Editing a Nanobody Against a Mesorhizobium SH3 Domain-Containing Protein

The target is an SH3 domain-containing protein from an unclassified Mesorhizobium, or possibly one domain of it: MDLGPLLSWRRTGIVAPWAKNNVVLRQKPTIDGPITAWLEPRVRVNLRRCDGKWCAVAQGTVSGFVKQTDLWGVYPGEVL

The starting binder is a nanobody, numbered sequentially along its chain: QVQLVESGGGSVQAGGSLRLSCAASGNIRSINIIGWFRQAPGKEREGVAALRVSNGGGYYADSVKGRFTVSLDNAKNTVYLQMNSLKPEDTALYYCAAGSNRNIVILTTPKAYSYWGQGTQVTVSA

Predicted structure:
Amino acid sequence: MDLGPLLSWRRTGIVAPWAKNNVVLRQKPTIDGPITAWLEPRVRVNLRRCDGKWCAVAQGTVSGFVKQTDLWGVYPGEVL
Amino acid sequence: QVQLVESGGGSVQAGGSLRLSCAASGNIRSINIIGWFRQAPGKEREGVAALRVSNGGGYYADSVKGRFTVSLDNAKNTVYLQMNSLKPEDTALYYCAAGSNRNIVILTTPKAYSYWGQGTQVTVSA
């Protein structure tokens, strides 16, 4: 089933339930970028851009970068 | 009003362990997050770990993940920070802090927390 149009209209991702605790929102799209916040499982985030490895996201007044593999609702390698 | 009292700090050799305690009293029903912060001389206070009170979920900075563990004793209204495999870089004044934030995003900045303890010194020798 093709969910592409539905996902692109929403522009949302969901922090993966399998990630357990400790999915991090970083200031830079790198593994050593300073942590801005911890994202709890199932948190919905607005997707701004994804480069295939990292997504720039926002949740409320907080924004930053999350590993694409830590999100549900974004295909592997998808570029936004 | 919430009061937080840290204890358990001290001196230890590298590779050793310490357990810090953060005892909470007062209007503790308003507390949703307990955070642990540390501040080394000349540096900014940094978030080390946090605990979501409702489910005991623990969160950790990269530098301590796998070595530090947070836990909660509801009967004593006390949060613990178990620190294992301590390094000289862990030397700092450690604070616990409490926040009433009900959001599902746990901020790592000190201004997200309304109540603070006095701090307990941890010194790790090489």

All structures and binding effects described here come from computation, not measurement.

1. The first round puts leucine in place of Ile106, a binder CDR3 residue that shares a backbone hydrogen bond with target Trp38 and lies against Trp38 and Glu40. With this edit, the binder is predicted to bind less tightly, and the starting design remains the parent sequence. The variant cannot be placed reliably on the target, so its contacts offer no explanation.

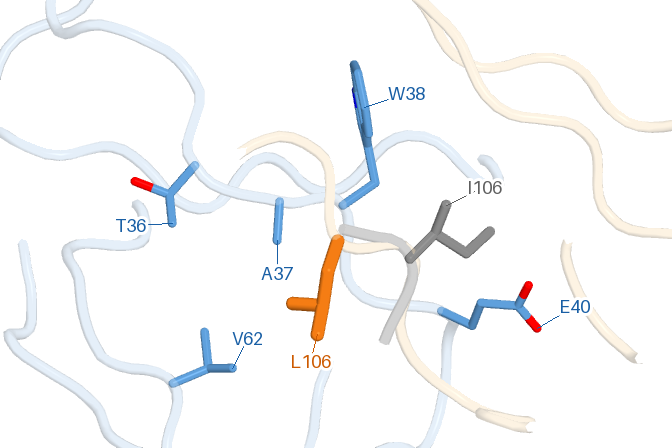
Leucine (new side chain, orange) in place of binder Ile106 (old side chain, gray), with target Thr36, Ala37, Trp38, Glu40 and Val62 in blue. In every panel, a dashed line is a polar contact in that particular model; some don't hold up in repeat predictions, and the text doesn't count them.

2. Glutamate is tried in place of Tyr59, in the binder's CDR2. The tyrosine hydrogen-bonds to target Asn21 and Glu40 and rests against both, as well as Trp38. Once the edit is made, the binder is expected to grip more loosely than the parent sequence, which is retained. No dependable binding geometry emerges, though removing an aromatic ring and bringing a negative charge near target Glu40 could both be costly.

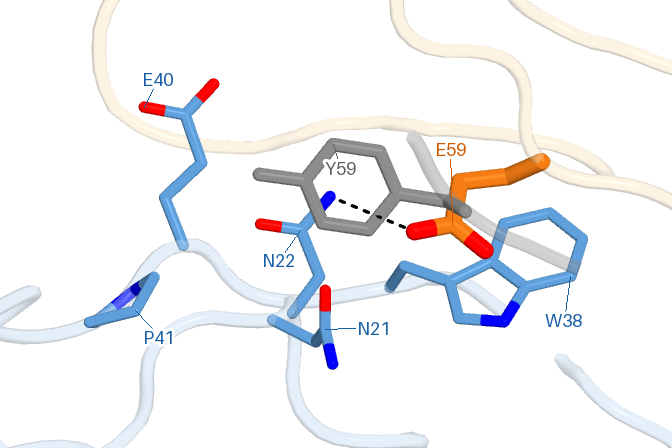
Glutamate in place of binder Tyr59, with target Asn21, Trp38 and Glu40.

3. This round puts valine in place of Ile104, a binder CDR3 residue in contact with target Val43. The predicted effect on binding is an improvement, and the variant becomes the parent sequence. Val104 touches target Gln59 as well as Val43, while binder Tyr59 loses its hydrogen bond to target Glu40. The shorter side chain may let the loop settle more closely, but these mixed changes do not establish a cause.

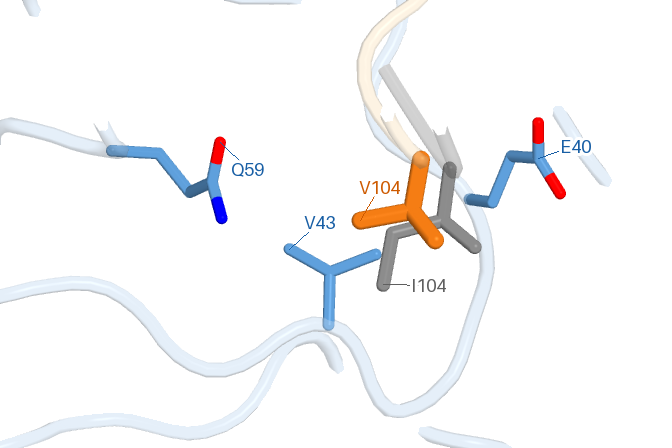
Valine in place of binder Ile104, with target Glu40, Val43 and Gln59.

4. Next comes arginine in place of the binder's Val104, which touches target Val43 and Gln59. Relative to the parent sequence, the edit greatly strengthens the modelled association, and Arg104 is carried forward. The arginine leaves Gln59 but keeps Val43, lies along target Glu40 and forms a backbone-to-backbone hydrogen bond with it. Binder Thr108 also gains contact with target Ile35. The benefit plausibly comes from more extensive backbone pairing and packing by the long side chain. A positive charge may suit the vicinity of Glu40, but Arg104 makes no salt bridge in this model.

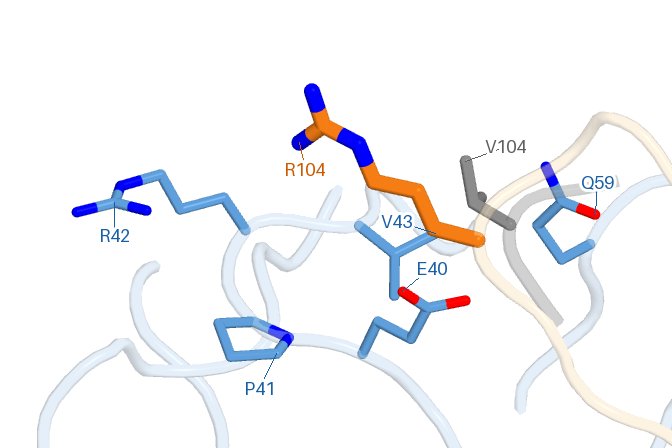
Arginine in place of binder Val104, with target Glu40, Val43 and Gln59.

5. The edit here is tyrosine in place of Leu107, the binder CDR3 residue that meets target Val62. Predicted binding deteriorates, so leucine stays. Tyr107 still reaches Val62, but the neighbouring binder Thr108 loses contact with target Ile35. The larger, rigid ring may fit this small hydrophobic patch less well and displace the adjoining stretch of loop.

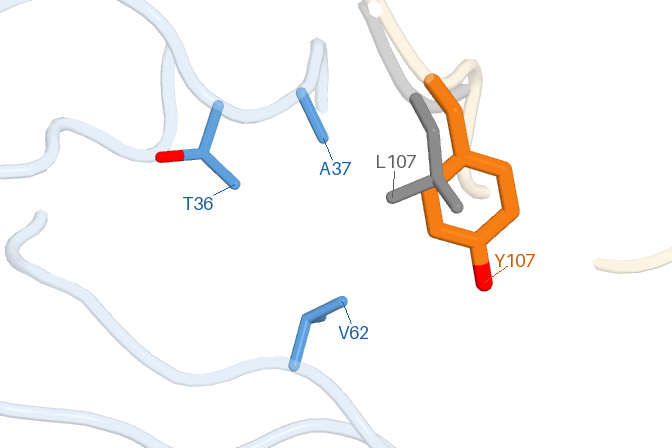
Tyrosine in place of binder Leu107, with target Thr36, Ala37 and Val62.

6. Alanine is tried in place of binder Tyr59, which in the parent sequence hydrogen-bonds to target Asn21 and touches Asn21, Trp38 and Glu40. With alanine, the binder is predicted to bind far less tightly, and the edit is discarded. Ala59 reaches only Trp38. The backbone of binder Gly58 gains a hydrogen bond to target Asn22, but binder Ala50, Val105 and Leu107 come away from target Trp38, Gln59 and Val62, respectively. The tyrosine, which glutamate also could not replace, probably helps seat both CDR2 and CDR3.

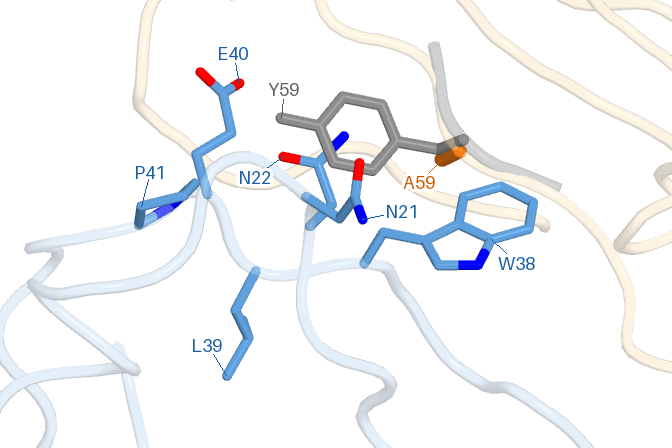
Alanine in place of binder Tyr59, with target Asn21, Asn22, Trp38 and Glu40.

7. This round puts threonine in place of Asn55, a binder CDR2 residue that only grazes target Glu40. Once the edit is made, the binder is expected to grip about as tightly as the parent sequence, which stands. Thr55 has no persistent contact with the target, and the backbone of binder Tyr60 gains a hydrogen bond to target Asn22. Position 55 seems too peripheral for this exchange to matter.

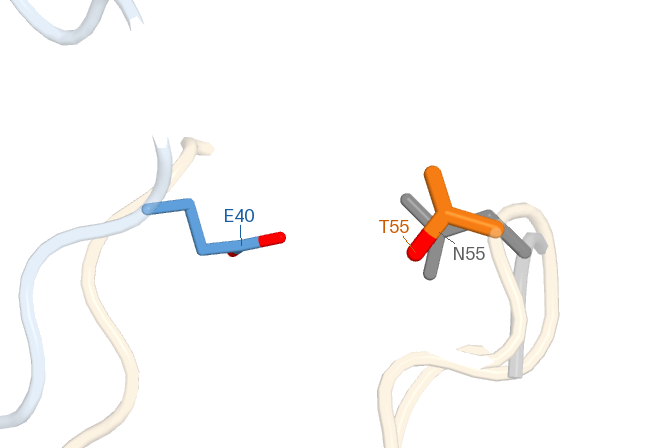
Threonine in place of binder Asn55, with target Glu40.

8. Next is alanine in place of binder Ile106, whose backbone pairs with target Trp38 and whose packing partners are Trp38 and Glu40. The predicted effect is a large impairment, and isoleucine is kept. Ala106 preserves the backbone bond and some contact with Trp38 but no longer reaches Glu40. Backbone pairing alone appears insufficient, probably because a methyl group leaves much of the space beside these target residues unfilled.

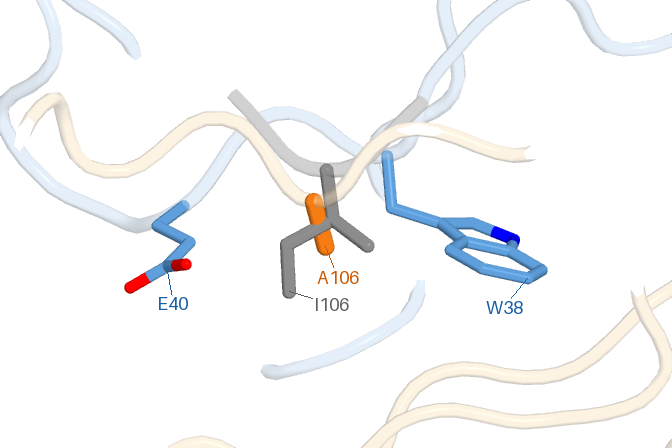
Alanine in place of binder Ile106, with target Trp38 and Glu40.

9. The edit is asparagine in place of Thr108, in the binder's CDR3. The threonine hydrogen-bonds to the backbone of target Ile35 and Thr36, pairs its own backbone with Thr36, and touches Ile35, Thr36 and Trp38. The edit leaves the modelled association essentially unaltered and is not adopted. Asn108 keeps the bond to Ile35, the backbone pairing with Thr36 and the packing against Ile35 and Trp38, while binder Tyr60 gains a backbone hydrogen bond to target Asn22. Another small polar residue can apparently do much of threonine's work along this strand.

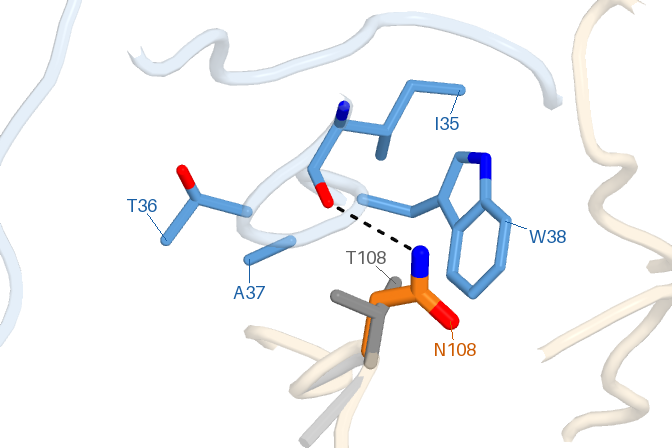
Asparagine in place of binder Thr108, with target Ile35, Thr36 and Trp38.

10. Leucine in place of binder Ile106 is tried again, now in a parent sequence carrying Arg104. The isoleucine lies against target Trp38 and Glu40, its backbone bonded to Trp38. Predicted binding deteriorates sharply, and the parent sequence is unchanged. Leu106 makes all the same contacts, so these do not explain the loss. One possibility is that isoleucine, which branches at the beta carbon, better supports an extended backbone and fits the indole ring more closely.

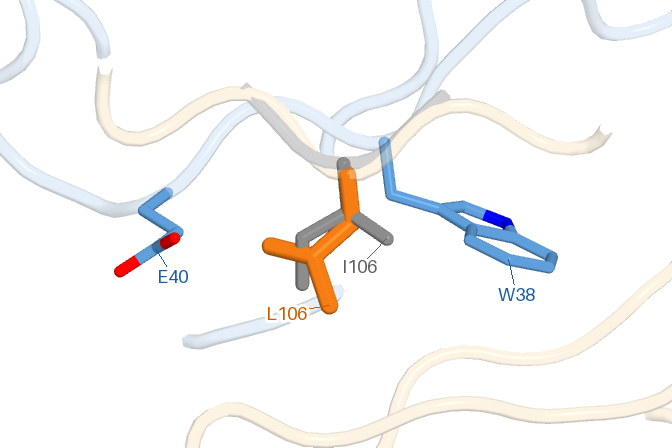
Leucine in place of binder Ile106, with target Trp38 and Glu40.

11. This round puts leucine in place of binder Thr108, which hydrogen-bonds to target Ile35 and Thr36 and also touches Trp38. With leucine, the binder is predicted to bind much less tightly, so threonine stays. Leu108 rests against target Ile35, Ala37 and Trp38 but makes none of the hydrogen bonds. A bulky nonpolar side chain may hold the loop away from the strand and cover backbone groups that it cannot satisfy.

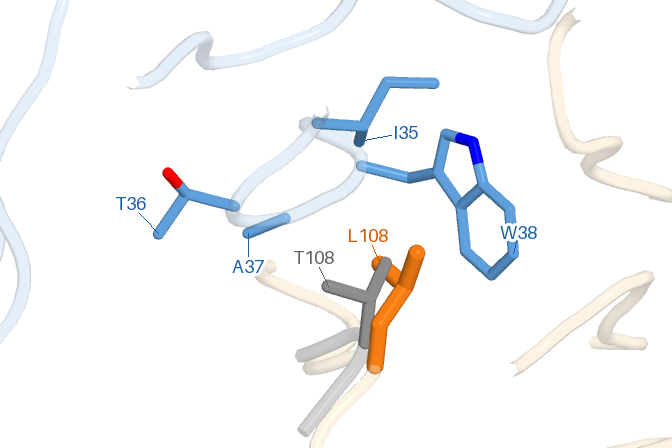
Leucine in place of binder Thr108, with target Ile35, Thr36, Ala37 and Trp38.

12. Proline is tried in place of the same binder Thr108, with its bonds to target Ile35 and Thr36 and its contact with Trp38. Once proline is introduced, the binder is expected to grip about as tightly as the parent sequence, which is retained. Pro108 touches Thr36 and Trp38 without hydrogen bonding, and binder Leu107 shifts from target Val62 to Ala37. Lost hydrogen bonds alone are therefore unlikely to explain the leucine result. Proline's compact ring may compensate by fitting closely and stiffening the loop.

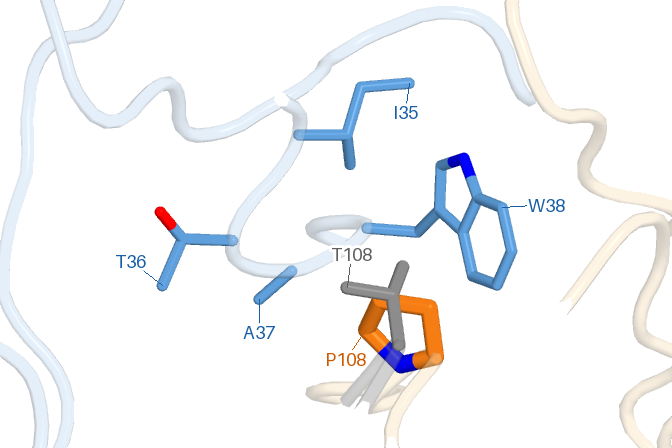
Proline in place of binder Thr108, with target Ile35, Thr36, Ala37 and Trp38.

13. Next comes valine in place of binder Ile106, the residue backbone-bonded to target Trp38 and set against Trp38 and Glu40. The predicted effect is an impairment, and the edit is dropped. Val106 keeps these contacts, but binder Arg52 no longer packs against target Glu40, nor binder Tyr59 against target Asn21. Valine costs less than alanine or leucine in this parent sequence, suggesting that beta branching helps but that isoleucine's extra carbon is needed for the best fit.

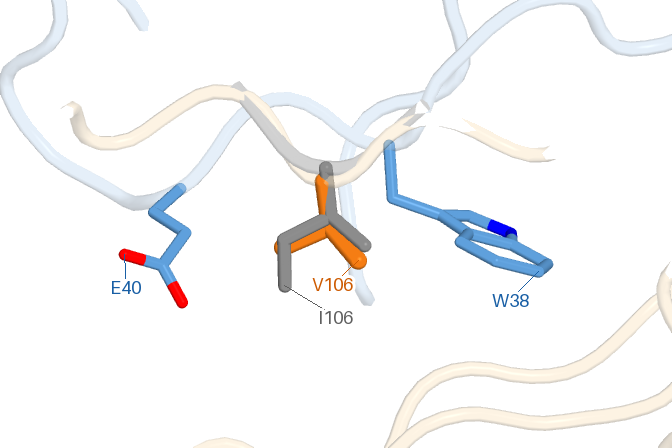
Valine in place of binder Ile106, with target Trp38 and Glu40.

14. The edit here is isoleucine in place of Gly57, a binder CDR2 residue in marginal contact with target Asn21. Relative to the parent sequence, the modelled association is about the same, and glycine remains. Ile57 finds no lasting partner on the target, and binder Arg52 loses its packing against target Glu40. The added bulk probably lies outside the interface, where it has little to offer.

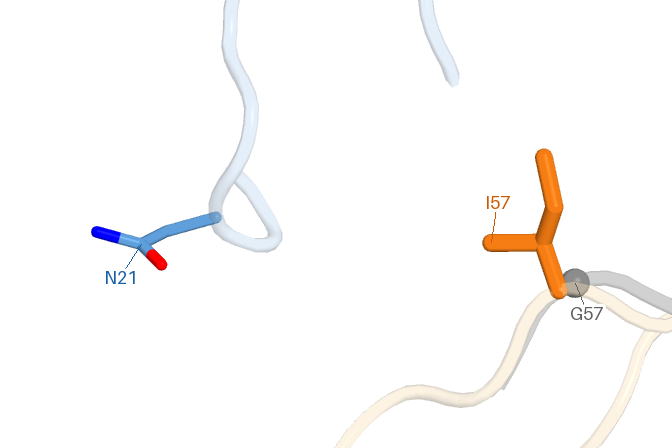
Isoleucine in place of binder Gly57, with target Asn21.

15. This round puts threonine in place of Asn103, a binder CDR3 residue that lightly brushes target Glu40 and Gln59. Predicted binding holds steady, and the edit is not carried forward. Thr103 keeps only a faint contact with Glu40, and binder Arg52 again loses its packing there. Although it adjoins the influential position 104, this side chain seems to contribute little.

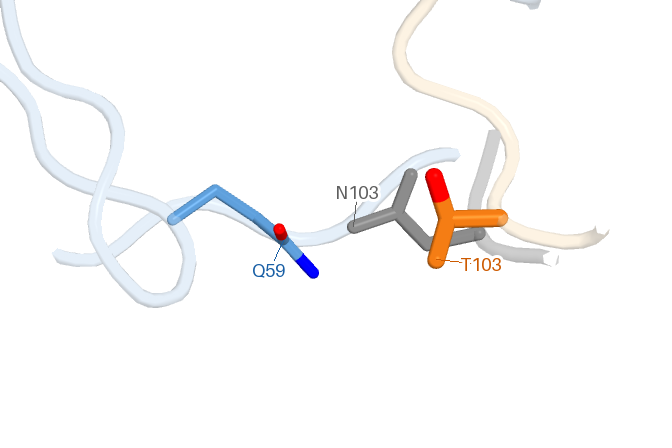
Threonine in place of binder Asn103, with target Gln59.

16. Asparagine is tried in place of Arg52, a binder CDR2 residue that lies against target Glu40 and forms a salt bridge with it. With asparagine, the binder is predicted to bind about as tightly, and the parent sequence stands. Asn52 hydrogen-bonds to Glu40, which suggests that a neutral donor can serve this carboxylate about as well as a positive charge.

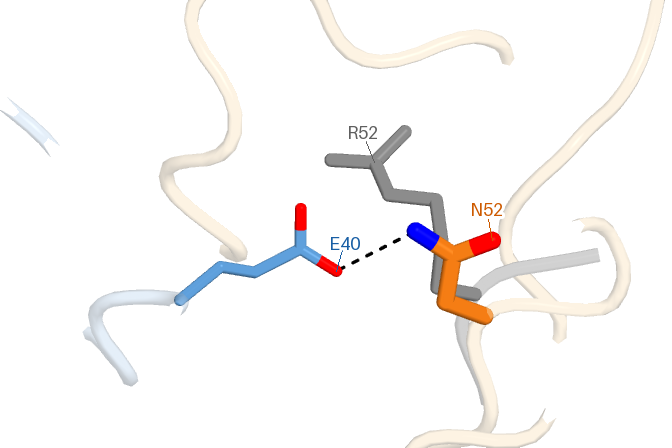
Asparagine in place of binder Arg52, with target Glu40.

17. The edit is leucine in place of binder Arg52, the salt-bridge partner of target Glu40. Once it is made, the binder is expected to grip far more loosely than the parent sequence, so arginine is kept. Leu52 touches Glu40 but cannot hydrogen-bond to its carboxylate. Binder Arg104 takes up a salt bridge with Glu40 and bonds to the backbone of target Pro41, and binder Tyr60 gains a backbone bond to target Asn22. However, binder Tyr59 and Ile106 lose their packing against Glu40, and binder Thr108 leaves target Ile35. Without a polar partner at position 52, the interface apparently rearranges at a cost that the new bonds do not repay.

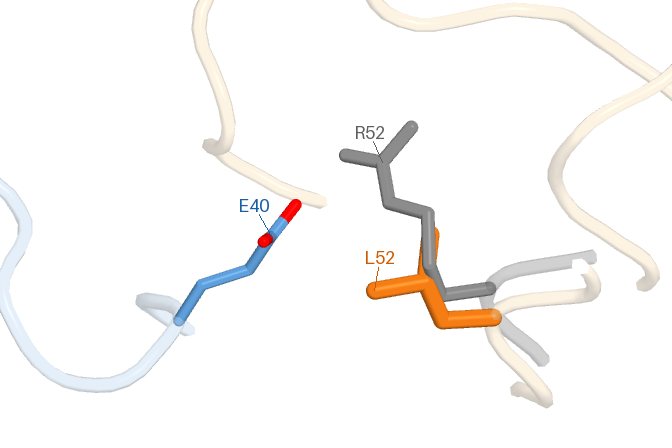
Leucine in place of binder Arg52, with target Glu40.

The best design overall is the parent sequence established in round 4: QVQLVESGGGSVQAGGSLRLSCAASGNIRSINIIGWFRQAPGKEREGVAALRVSNGGGYYADSVKGRFTVSLDNAKNTVYLQMNSLKPEDTALYYCAAGSNRNRVILTTPKAYSYWGQGTQVTVSA

It differs from the start only by arginine in place of Ile104 and is predicted to bind far better, with moderate confidence in the modelled interface.

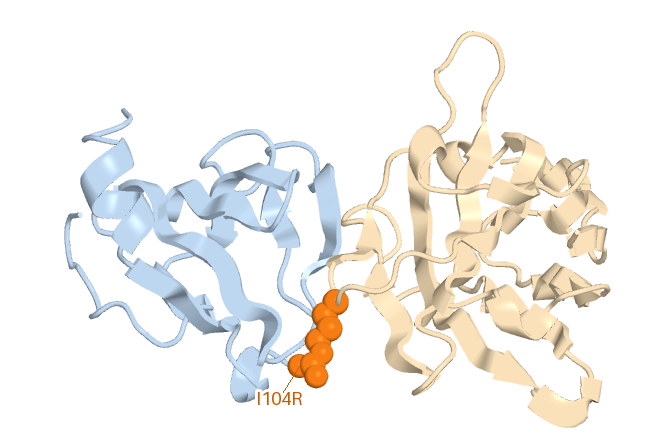
The final complex, with the target in pale blue, the binder in pale orange and the changed side chain, Arg104, as orange spheres.

Against this target, the predictions favor a CDR3 whose backbone pairs with target Thr36, Trp38 and Glu40, supported by CDR2 packing around Trp38 and Glu40. In the binder, they favor arginine at 104, isoleucine at 106, leucine over tyrosine at 107, and tyrosine at 59. Position 52 appears to need a hydrogen-bond donor for target Glu40, either arginine or asparagine, and position 108 a compact residue such as threonine, asparagine or proline. Binder Ala50, Tyr60, Asp62, Lys65 and Val105 also contact the target but were not varied, while the edits at peripheral positions 55, 57 and 103 make little predicted difference. The computed outcomes argue against shortening or rebranching Ile106, replacing Tyr59 with a small or acidic residue, and placing leucine at 52 or 108, where it meets polar groups of the target.